# Variants of a minibinder against a Flavobacteriaceae lipocalin-like protein

The target is a lipocalin-like domain-containing protein from Flavobacteriaceae.

Target sequence: MKVLTTVLFMSFAILSTSCGNDDGNSNESTNGSFTAKINGTNYDAEFVNGFIVVLGTNISISGSEANGNNVVINFPTDAEAGDTFTVGGLQFIGSYDSNNGDGAVASEGTLTISAHDPEAKTVSGTFNFIAEPLASGGTSYNITEGRFSSSYDEL

Starting binder sequence: MKELIEAAKEVAKEPKVAYESAMTLKYQFVRQAVEAKKAGELQKEDVDEVKRLSKKILAKVQNEFQRNDVTAKWNRFIEDAEHALQ

Predicted complex (target, then binder):
Amino acid sequence: MKVLTTVLFMSFAILSTSCGNDDGNSNESTNGSFTAKINGTNYDAEFVNGFIVVLGTNISISGSEANGNNVVINFPTDAEAGDTFTVGGLQFIGSYDSNNGDGAVASEGTLTISAHDPEAKTVSGTFNFIAEPLASGGTSYNITEGRFSSSYDEL
Amino acid sequence: MKELIEAAKEVAKEPKVAYESAMTLKYQFVRQAVEAKKAGELQKEDVDEVKRLSKKILAKVQNEFQRNDVTAKWNRFIEDAEHALQ
């Protein structure tokens, strides 16, 4: 479809929200929520999106603010309630991208799954991590009190 | 880094690549580049191969705006990694 997508450029998380027409699924607990503290400042994402990625191996949940800030967490698709993943290998990947800066990626941290329903494609949990930039002089971020709940789609 | 490069090669074989998959791979490569830089083990050969694979993967992101966005982000990572080699 050739819809004018200039709006996508400003805030890509909004695109996922415009597809939220099926939020009418009565079995979902919320429209999706994604909150944390970033260096002590409240982060309350306005747009939450989830997808199975990397040939089916990972679930990626993103929480975005309208200004373009974005926190992303990734964990194995086969995660079960009670599982805890630490940064290392390809298990837990966390990142923070400010709206016009370099991204920082978790160097340490944990993510715990509270619930996961693969039939309903819903997942929730908690996380914390310290994100470090690759660029010299970049900012490190301490992400604490992370909480998420989201549906996810197969791509 | 070798295992991740092999995973990226498999993604590059797909006829289409989702924006979120391309972004996830970027985050994975950033983490491994940071670790390698800290250990003094970041290799030009690996950065060059990742750069080559990124061109293949990013060309397969179908939506033009998503492709432009993820390409800009990947290019910034590659520039930072190339700088870290110096």
């Amino acid at each position: 479809m050739k819809v004018l997508t200039t709006v996508l450029f400003m805030s890509f998380a909004i695109l996922s929200t415009s597809c939220g027409n099926d939020d009418g699924n009565s079995n979902e607990s919320t429209n999706g929520s994604f909150t944390a503290k970033i260096n002590g400042t409240n982060y309350d994402a306005e747009f939450v999106n989830g997808f199975i990625v990397v040939l089916g191996t990972n679930i990626s949940i993103s929480g975005s603010e309208a200004n373009g800030n974005n926190v992303v967490i990734n964990f194995p698709t086969d995660a079960e309630a009670g599982d805890t993943f630490t940064v290392g290998g390809l298990q837990f990947i966390g990142s923070y991208d400010s709206n016009n800066g370099d991204g920082a990626v978790a160097s340490e941290g944990t993510l715990t799954i509270s619930a996961h329903d693969p039939e309903a494609k819903t997942v929730s949990g908690t996380f914390n991590f310290i994100a470090e930039p690759l660029a010299s002089g970049g900012t490190s971020y301490n992400i604490t009190e992370g909480r998420f709940s989201s549906s996810y789609d197969e791509l | 880094m070798k295992e991740l490069i092999e995973a990226a090669k498999e993604v590059a074989k797909e006829p289409k690549v989702a924006y979120e998959s391309a972004m996830t791979l970027k985050y994975q490569f950033v983490r491994q580049a940071v670790e390698a830089k800290k250990a003094g083990e970041l290799q030009k050969e690996d950065v060059d191969e990742v750069k080559r694979l990124s061109k293949k993967i990013l060309a397969k992101v179908q939506n033009e705006f998503q492709r432009n966005d993820v390409t800009a982000k990947w290019n910034r990572f590659i520039e930072d990694a190339e700088h870290a080699l110096q």

All structures and binding outcomes here are computed predictions, and none comes from an experiment.

1. Would changing alanine 18 to lysine be a step backward for this binder? Prediction: Yes, binding worsens. Ala18 sits in a binder loop and rests against the target's Leu155. Lysine keeps that contact, but the binder shifts: its Val11 and Glu14 leave target Leu55, and its Ser21 loses a hydrogen bond to the backbone of target Val54. A new salt bridge from binder Lys26 to target Asp97 apparently cannot make up for this. The starting design remains the parent, the design on which the next trial is built.

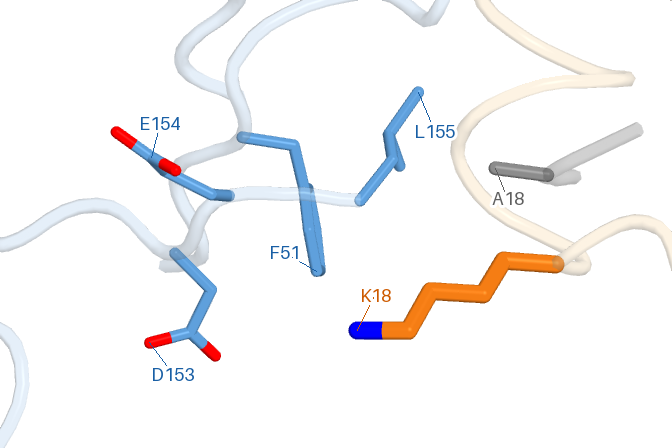
Alanine 18 to lysine near target Phe51 and Leu155, with the old side chain in gray, the new one in orange and target residues in blue. Dashes in these pictures mark polar contacts in a single prediction; a bond that most other predictions lack is treated as absent in the text.

2. Glutamate 10 to phenylalanine, together with aspartate 80 to serine: gain, loss, or wash? Prediction: A large loss. In the parent, Glu10 in helix 1 only grazes target Leu55, while Asp80 in helix 4 lies against target Leu134 and Ala135, close to the like-charged Asp102. Removing that repulsion might seem helpful, but the variant cannot be placed reliably on the target, and neither edit can be blamed alone. Both are dropped.

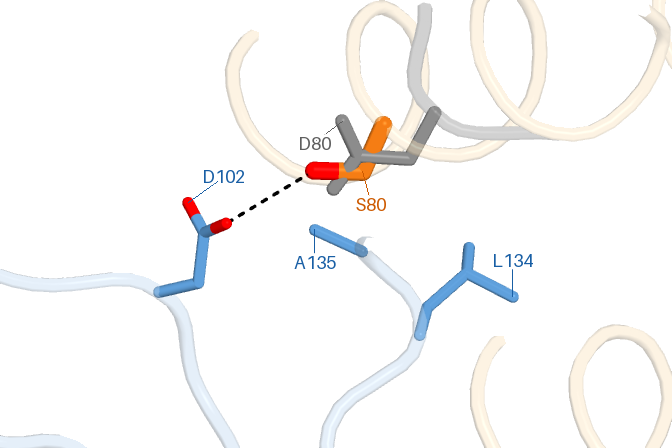
Aspartate 80 to serine, with target Asp102, Leu134 and Ala135.

3. Does changing glutamine 28 to methionine and glutamate 35 to leucine weaken binding? Prediction: No, it strengthens it. Both positions are in helix 2. Met28 meets the same target residues as the glutamine did, Leu90 and Ile93, and its nonpolar side chain plausibly suits them better. Leu35 reaches target Ser107, whereas the glutamate had no lasting contact. Binder Leu25 also settles against target Val54, and binder Arg31 against target Val87. The edits share the credit, and both pass into the new parent.

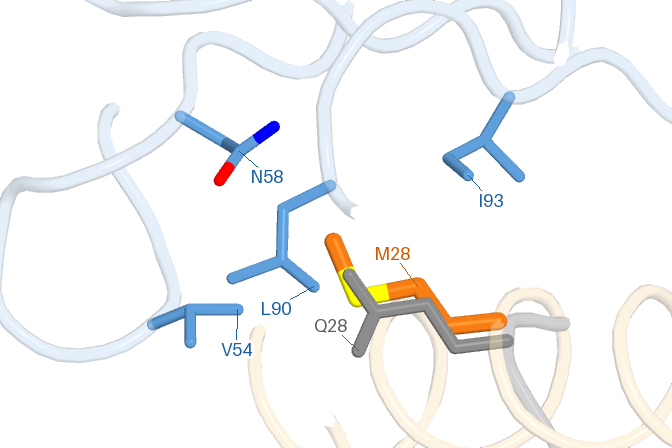
Glutamine 28 to methionine, with target Val54, Leu90 and Ile93.

4. Is the version with alanine 7 to leucine and serine 21 to lysine a better binder than the parent? Prediction: No, it is a much poorer one. Ala7 in helix 1 has no regular partner on the target, but Ser21 in helix 2 hydrogen-bonds to the backbone of target Val54. The variant has no dependable bound arrangement to inspect. A long, positive side chain may fit badly where serine approaches the target's main chain, although this trial alone cannot separate the edits. The parent stays.

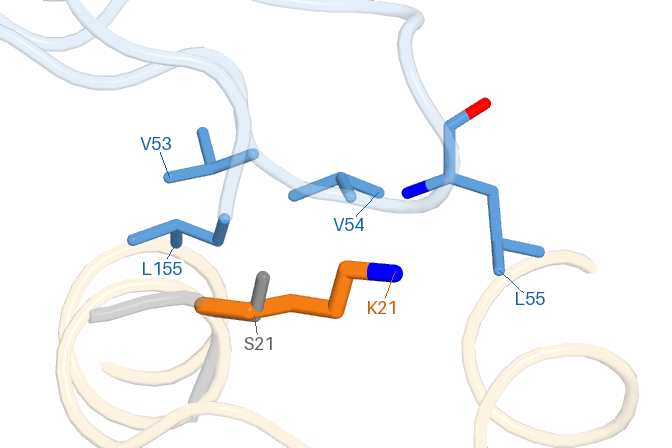
Serine 21 to lysine, overlaid on the parent's pose beside target Val53, Val54 and Leu55.

5. Would glutamate 10 to valine tighten or loosen the grip on the target? Prediction: Loosen it. The glutamate just brushes target Leu55, and the valine makes no lasting contact. The binder shifts, and its Leu25, Arg31 and Leu35 lose their packing against target Val54, Ile93 and Ser107, respectively. So faint an original contact does not explain the result. One possibility is that a hydrophobic residue suits this spot on helix 1 poorly, which would also fit the phenylalanine in trial 2. The edit is discarded.

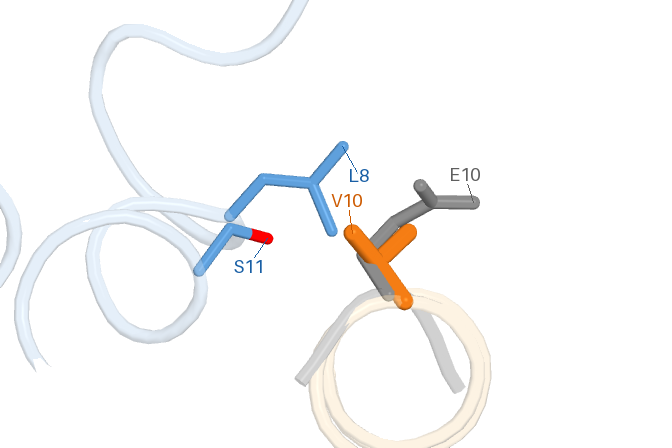
Glutamate 10 to valine, with the parent overlaid on the variant near target Leu8 and Ser11.

6. Would arginine 31 to tyrosine, with phenylalanine 65 to aspartate, be a step backward? Prediction: No, more like standing still. Arg31 in helix 2 lies against target Val87, Ile93 and Val105 and hydrogen-bonds to the backbone of Gly89. Tyrosine keeps target Val87 and Ile93, adds Leu90 and bonds to the backbone of Gly88 instead, which looks like an even exchange. At position 65 in helix 4, neither residue holds a contact in this comparison. Neither edit is kept.

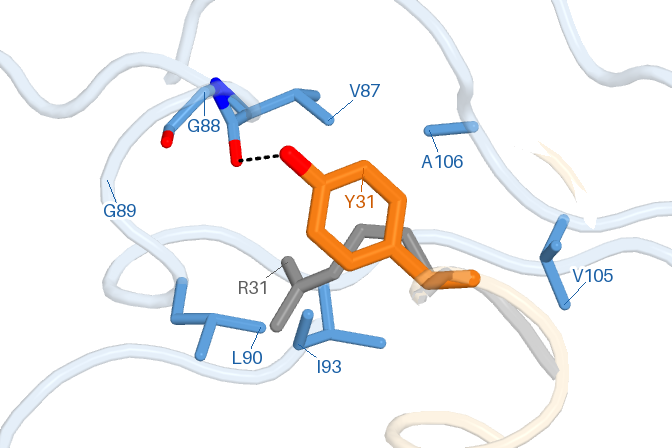
Arginine 31 to tyrosine among target Val87, Gly88, Gly89, Leu90, Ile93 and Val105.

7. Serine 21 to arginine: gain, loss, or wash? Prediction: A heavy loss. The edit removes the serine that bonds to the backbone of target Val54, and no convincing placement of the binder emerges. Because this edit stands alone, the damage belongs to position 21. Together with the lysine in trial 4, it suggests that this close approach cannot accommodate a long, positively charged side chain. The parent keeps Ser21.

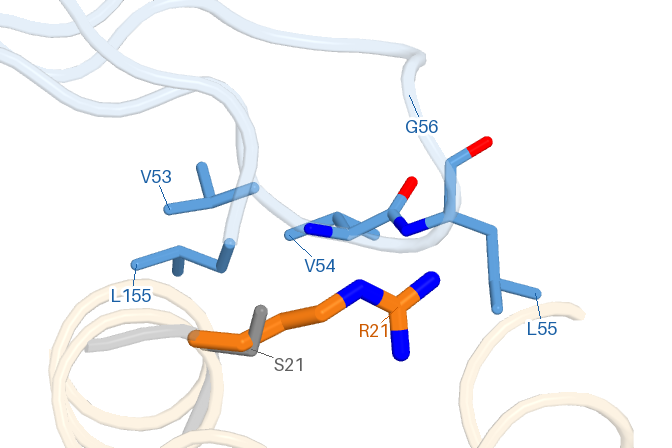
Serine 21 to arginine, overlaid on the parent's pose beside target Val53, Val54, Leu55 and Gly56.

8. Does changing tyrosine 27 to phenylalanine and phenylalanine 65 to serine weaken binding? Prediction: Yes, greatly. Tyr27 in helix 2 rests on target Val72 and Ser95 and hydrogen-bonds to Asp97. Phenylalanine preserves the packing but has no hydroxyl for that bond. The binder shifts, and its Ser21 loses the bond to target Val54. Binder position 65 has no lasting contact before or after and accepted aspartate in trial 6, so the missing hydroxyl is the likelier cause, though it is not tested alone. The parent is unchanged.

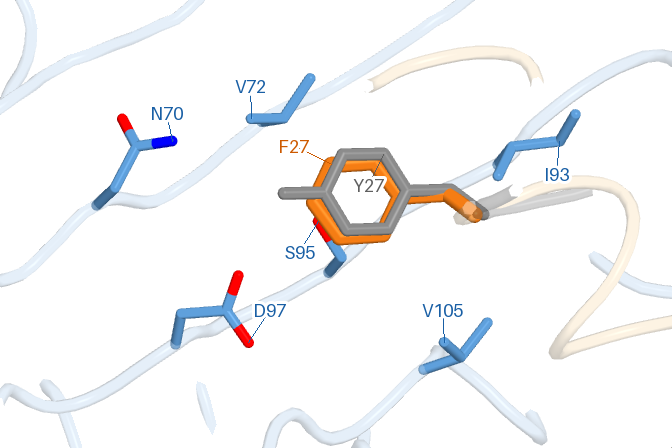
Tyrosine 27 to phenylalanine, with target Val72, Ser95 and Asp97.

9. Does the version with phenylalanine 65 to valine and aspartate 69 to asparagine bind better than the parent? Prediction: No, it is a poorer binder. Neither of these helix 4 positions holds a contact with the target before or after the edits. Elsewhere, binder Thr24 gains a hydrogen bond to target Asn74, while binder Leu25, Arg31 and Leu35 lose packing. The effect may travel through the binder's own fold, but contacts at the edited sites offer no explanation. Both edits are set aside.

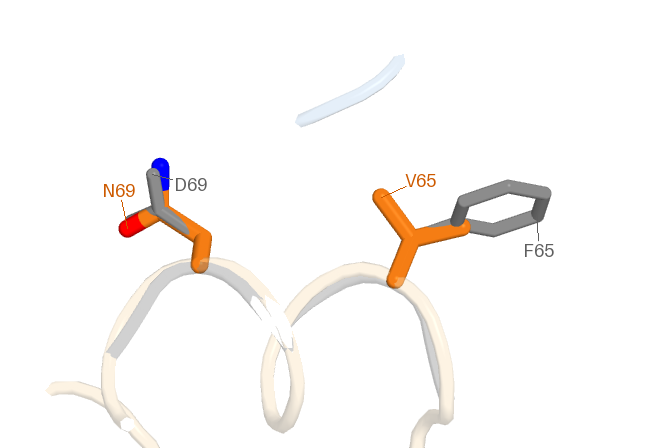
Phenylalanine 65 to valine and aspartate 69 to asparagine, with the parent overlaid on the variant and no target residue near enough to draw.

10. Would valine 11 to arginine, with glutamate 20 to arginine, tighten or loosen the grip? Prediction: Loosen it, by a wide margin. Val11 in helix 1 touches target Leu55, and Glu20 in helix 2 lies against target Phe51 and Leu155. All these partners are hydrophobic and offer little to an arginine's positive charge. The variant's position on the target is too uncertain to show whether bulk or charge is responsible, or which edit matters more. Neither is carried forward.

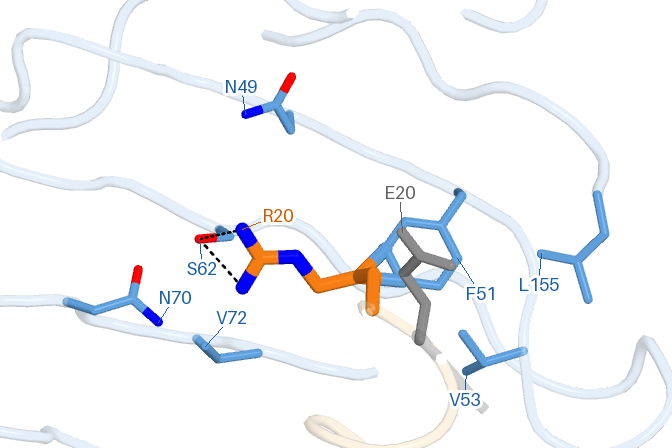
Glutamate 20 to arginine, with target Phe51, Val53 and Leu155.

11. Would arginine 31 to glutamine set this binder back? Prediction: No, it is a large step forward. Glutamine retains the packing against target Val87, Ile93 and Val105, and trades the hydrogen bond to Gly89 for bonds to the backbone of target Phe92 and Ala106. Its shorter, neutral side chain can both donate and accept hydrogen bonds, which probably suits backbone groups surrounded by nonpolar residues. Binder Leu35 also gains contact with target Val87, and binder Arg76 bonds to the backbone of target Gly101. This variant becomes the parent.

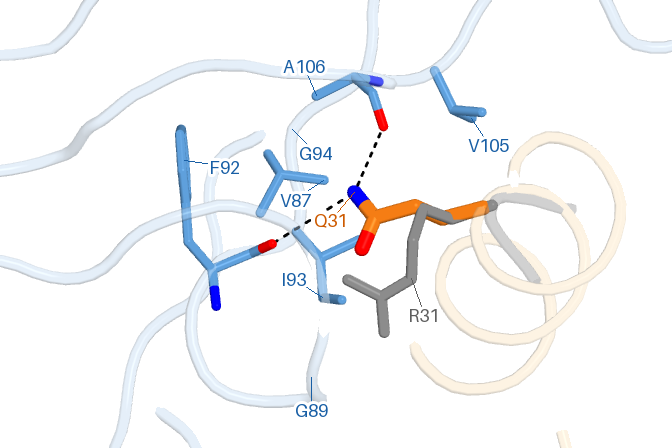
Arginine 31 to glutamine among target Val87, Gly89, Phe92, Ile93, Val105 and Ala106.

12. Glutamate 14 to tyrosine, plus glutamine 31 to methionine: gain, loss, or wash? Prediction: A large loss. In the binder's loop, Tyr14 keeps the contact with target Leu55 and adds Ser11. Met31 fits against target Val87, Leu90 and Ile93, but cannot reproduce glutamine's hydrogen bonds to the backbone, and the binder shifts. Nonpolar packing alone seems a poor substitute for the amide, although the tyrosine may contribute to the loss. The parent keeps Glu14 and Gln31.

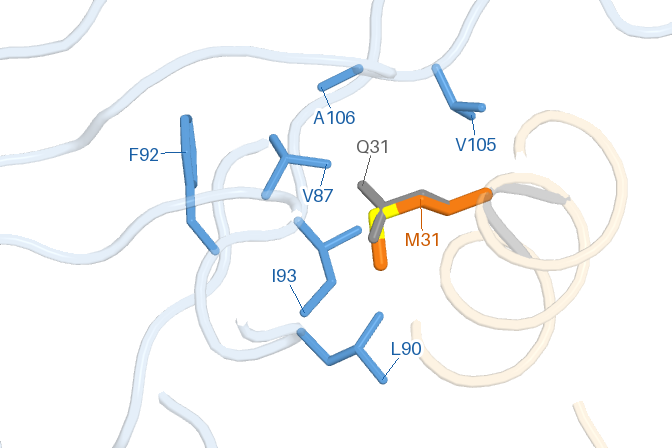
Glutamine 31 to methionine, with the parent overlaid on the variant near target Val87, Leu90, Phe92, Ile93 and Ala106.

13. Does arginine 76 to lysine weaken binding? Prediction: No, binding looks unaffected. Arg76 in helix 4 hydrogen-bonds to the backbone of target Gly101. Lysine keeps the positive charge but gives up that bond and only skims target Ala135. The bond therefore seems to contribute little, perhaps because water can satisfy the same groups about as well. The parent retains arginine.

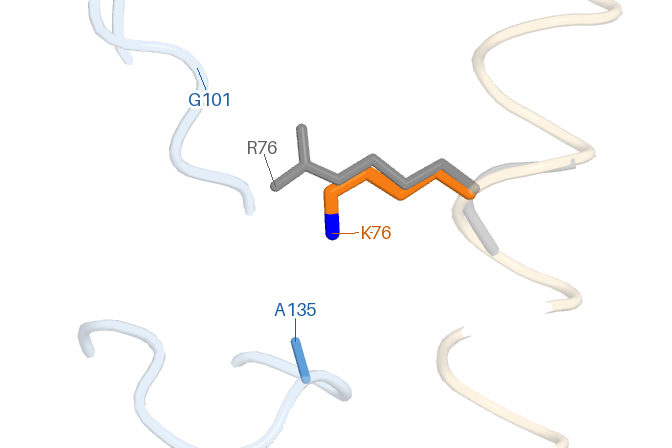
Arginine 76 to lysine, with target Gly101 and Ala135.

14. Is the version with alanine 7 to leucine and phenylalanine 77 to alanine a better binder than the parent? Prediction: Yes, it is the better binder. Leu7 reaches from helix 1 to target Val54, a hydrophobic contact that alanine did not make. In helix 4, Ala77 gives up most of phenylalanine's contact with target Leu134, which binder Val30 now meets. Binder Gln32 gains a bond to the backbone of target Gly88, while bonds to target Ala106, Leu134 and Gly101 disappear. Neither edit is isolated, but the result points further toward Lys21 as the trouble in trial 4. Both edits enter the parent.

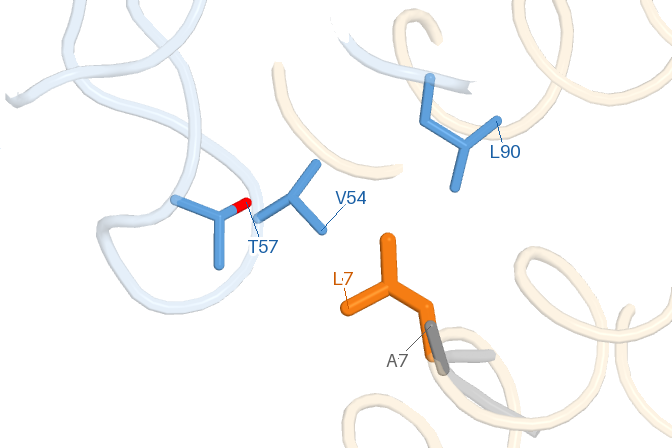
Alanine 7 to leucine, with target Val54, Thr57 and Leu90.

15. Would serine 21 to aspartate, with leucine 35 to glutamine, tighten or loosen the grip? Prediction: Neither, likely. Asp21 preserves both the packing and the backbone hydrogen bond at target Val54, so a short polar residue appears acceptable where lysine and arginine were not. Gln35 still touches target Gly88 but lets go of Val87 and Ser107, while binder Lys37 regains a bond to the backbone of target Leu134. Leucine does not seem essential at position 35 in this setting. The parent stays as it is.

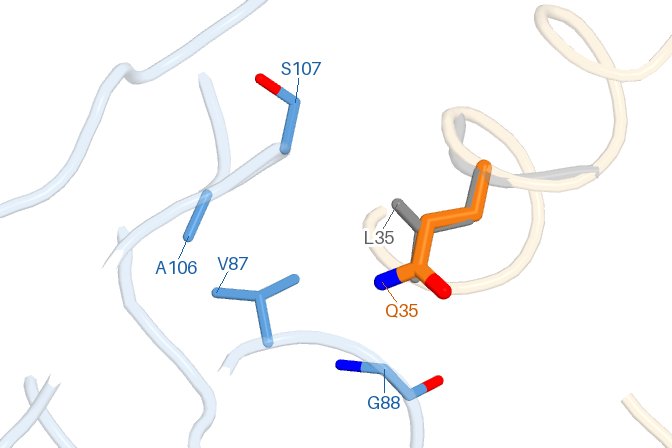
Leucine 35 to glutamine, with target Val87, Gly88 and Ser107.

16. Would lysine 26 to tyrosine and valine 30 to lysine be a step backward? Prediction: No, the binder more or less holds its ground. Both sites are in helix 2, and position 26 has no lasting target contact with either residue. Val30 touches target Val105 and Leu134, whereas lysine keeps only Val105, presumably through the nonpolar part of its chain. Binder Gln31 recovers its bond to target Ala106, which may offset the lost packing. The edits are not retained.

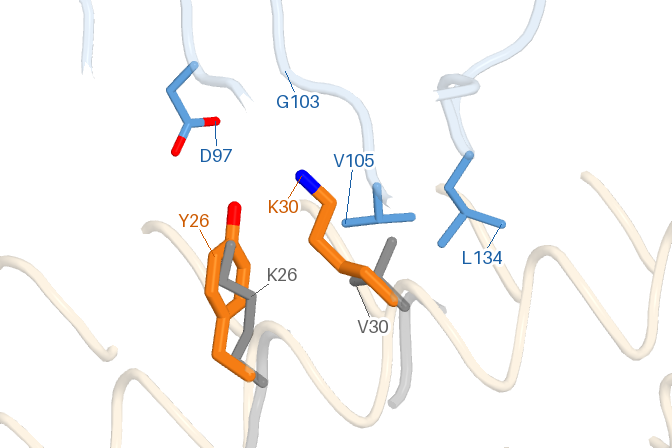
Valine 30 to lysine and lysine 26 to tyrosine, with target Asp97, Val105 and Leu134.

17. Glutamate 14 to arginine, with alanine 84 to arginine: gain, loss, or wash? Prediction: A wash. Binder position 14 stays against target Leu55 despite the reversed charge. In helix 4, Ala84 hardly reaches target Leu134, whereas Arg84 lies against Leu134 and Ser136 and hydrogen-bonds to the backbone of Leu134 and Ala135. The contacts do not explain why this brings no benefit, though the cost of ordering a flexible side chain might. Neither edit is adopted.

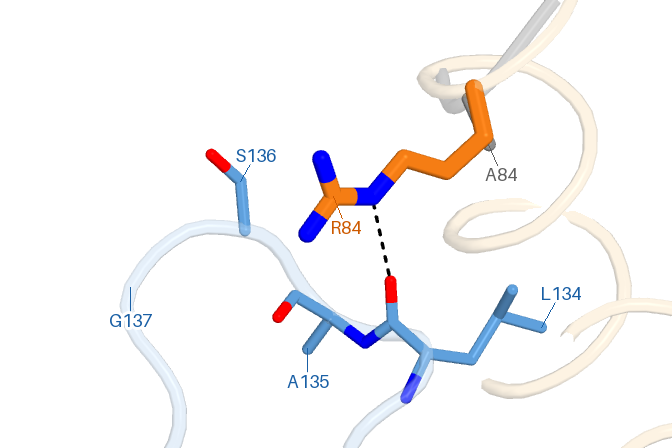
Alanine 84 to arginine, with target Leu134, Ala135 and Ser136.

The best design overall is the one from trial 14, which is predicted to bind far better than the start and has a confidently modelled interface. It carries alanine 7 to leucine, glutamine 28 to methionine, arginine 31 to glutamine, glutamate 35 to leucine and phenylalanine 77 to alanine.

Final binder sequence: MKELIELAKEVAKEPKVAYESAMTLKYMFVQQAVLAKKAGELQKEDVDEVKRLSKKILAKVQNEFQRNDVTAKWNRAIEDAEHALQ

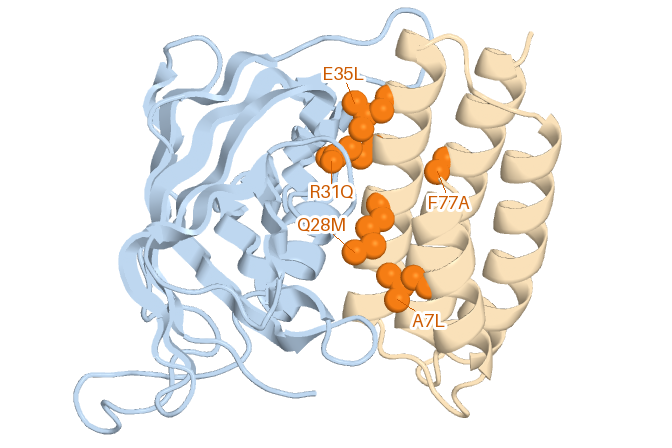
The whole final complex, with the target in pale blue, the binder in pale orange and the side chains that differ from the start as orange spheres.

Against this target, the predictions favor an interface carried by binder helix 2, with well-placed polar groups amid hydrophobic packing. The clearest preference is for glutamine at position 31, which in the final model bonds to the backbone of target Phe92 and Gly94 and lies against Ile93, Val105 and Ala106. Binder position 21 favors a short hydrogen-bonding residue, serine or aspartate, at target Val54. Position 27 appears to need tyrosine, whose hydroxyl reaches target Asp97.

Around these, the predictions favor nonpolar binder side chains: Met28 against target Leu90 and Ile93, Leu7 and Leu25 against target Val54, and Val11 against target Leu55. The support here comes from paired edits or modelled contacts alone. Binder positions 26, 30, 35, 76, 77 and 84 appear more permissive, and extra hydrogen bonds from helix 4 bring no evident predicted gain.

The predictions argue against long positive side chains at binder positions 18 and 21, arginines at 11 and 20 together, and hydrophobic replacements for Glu10. They also caution against giving up the hydrogen-bonding group at position 27 or 31, even when the replacement still packs against the target.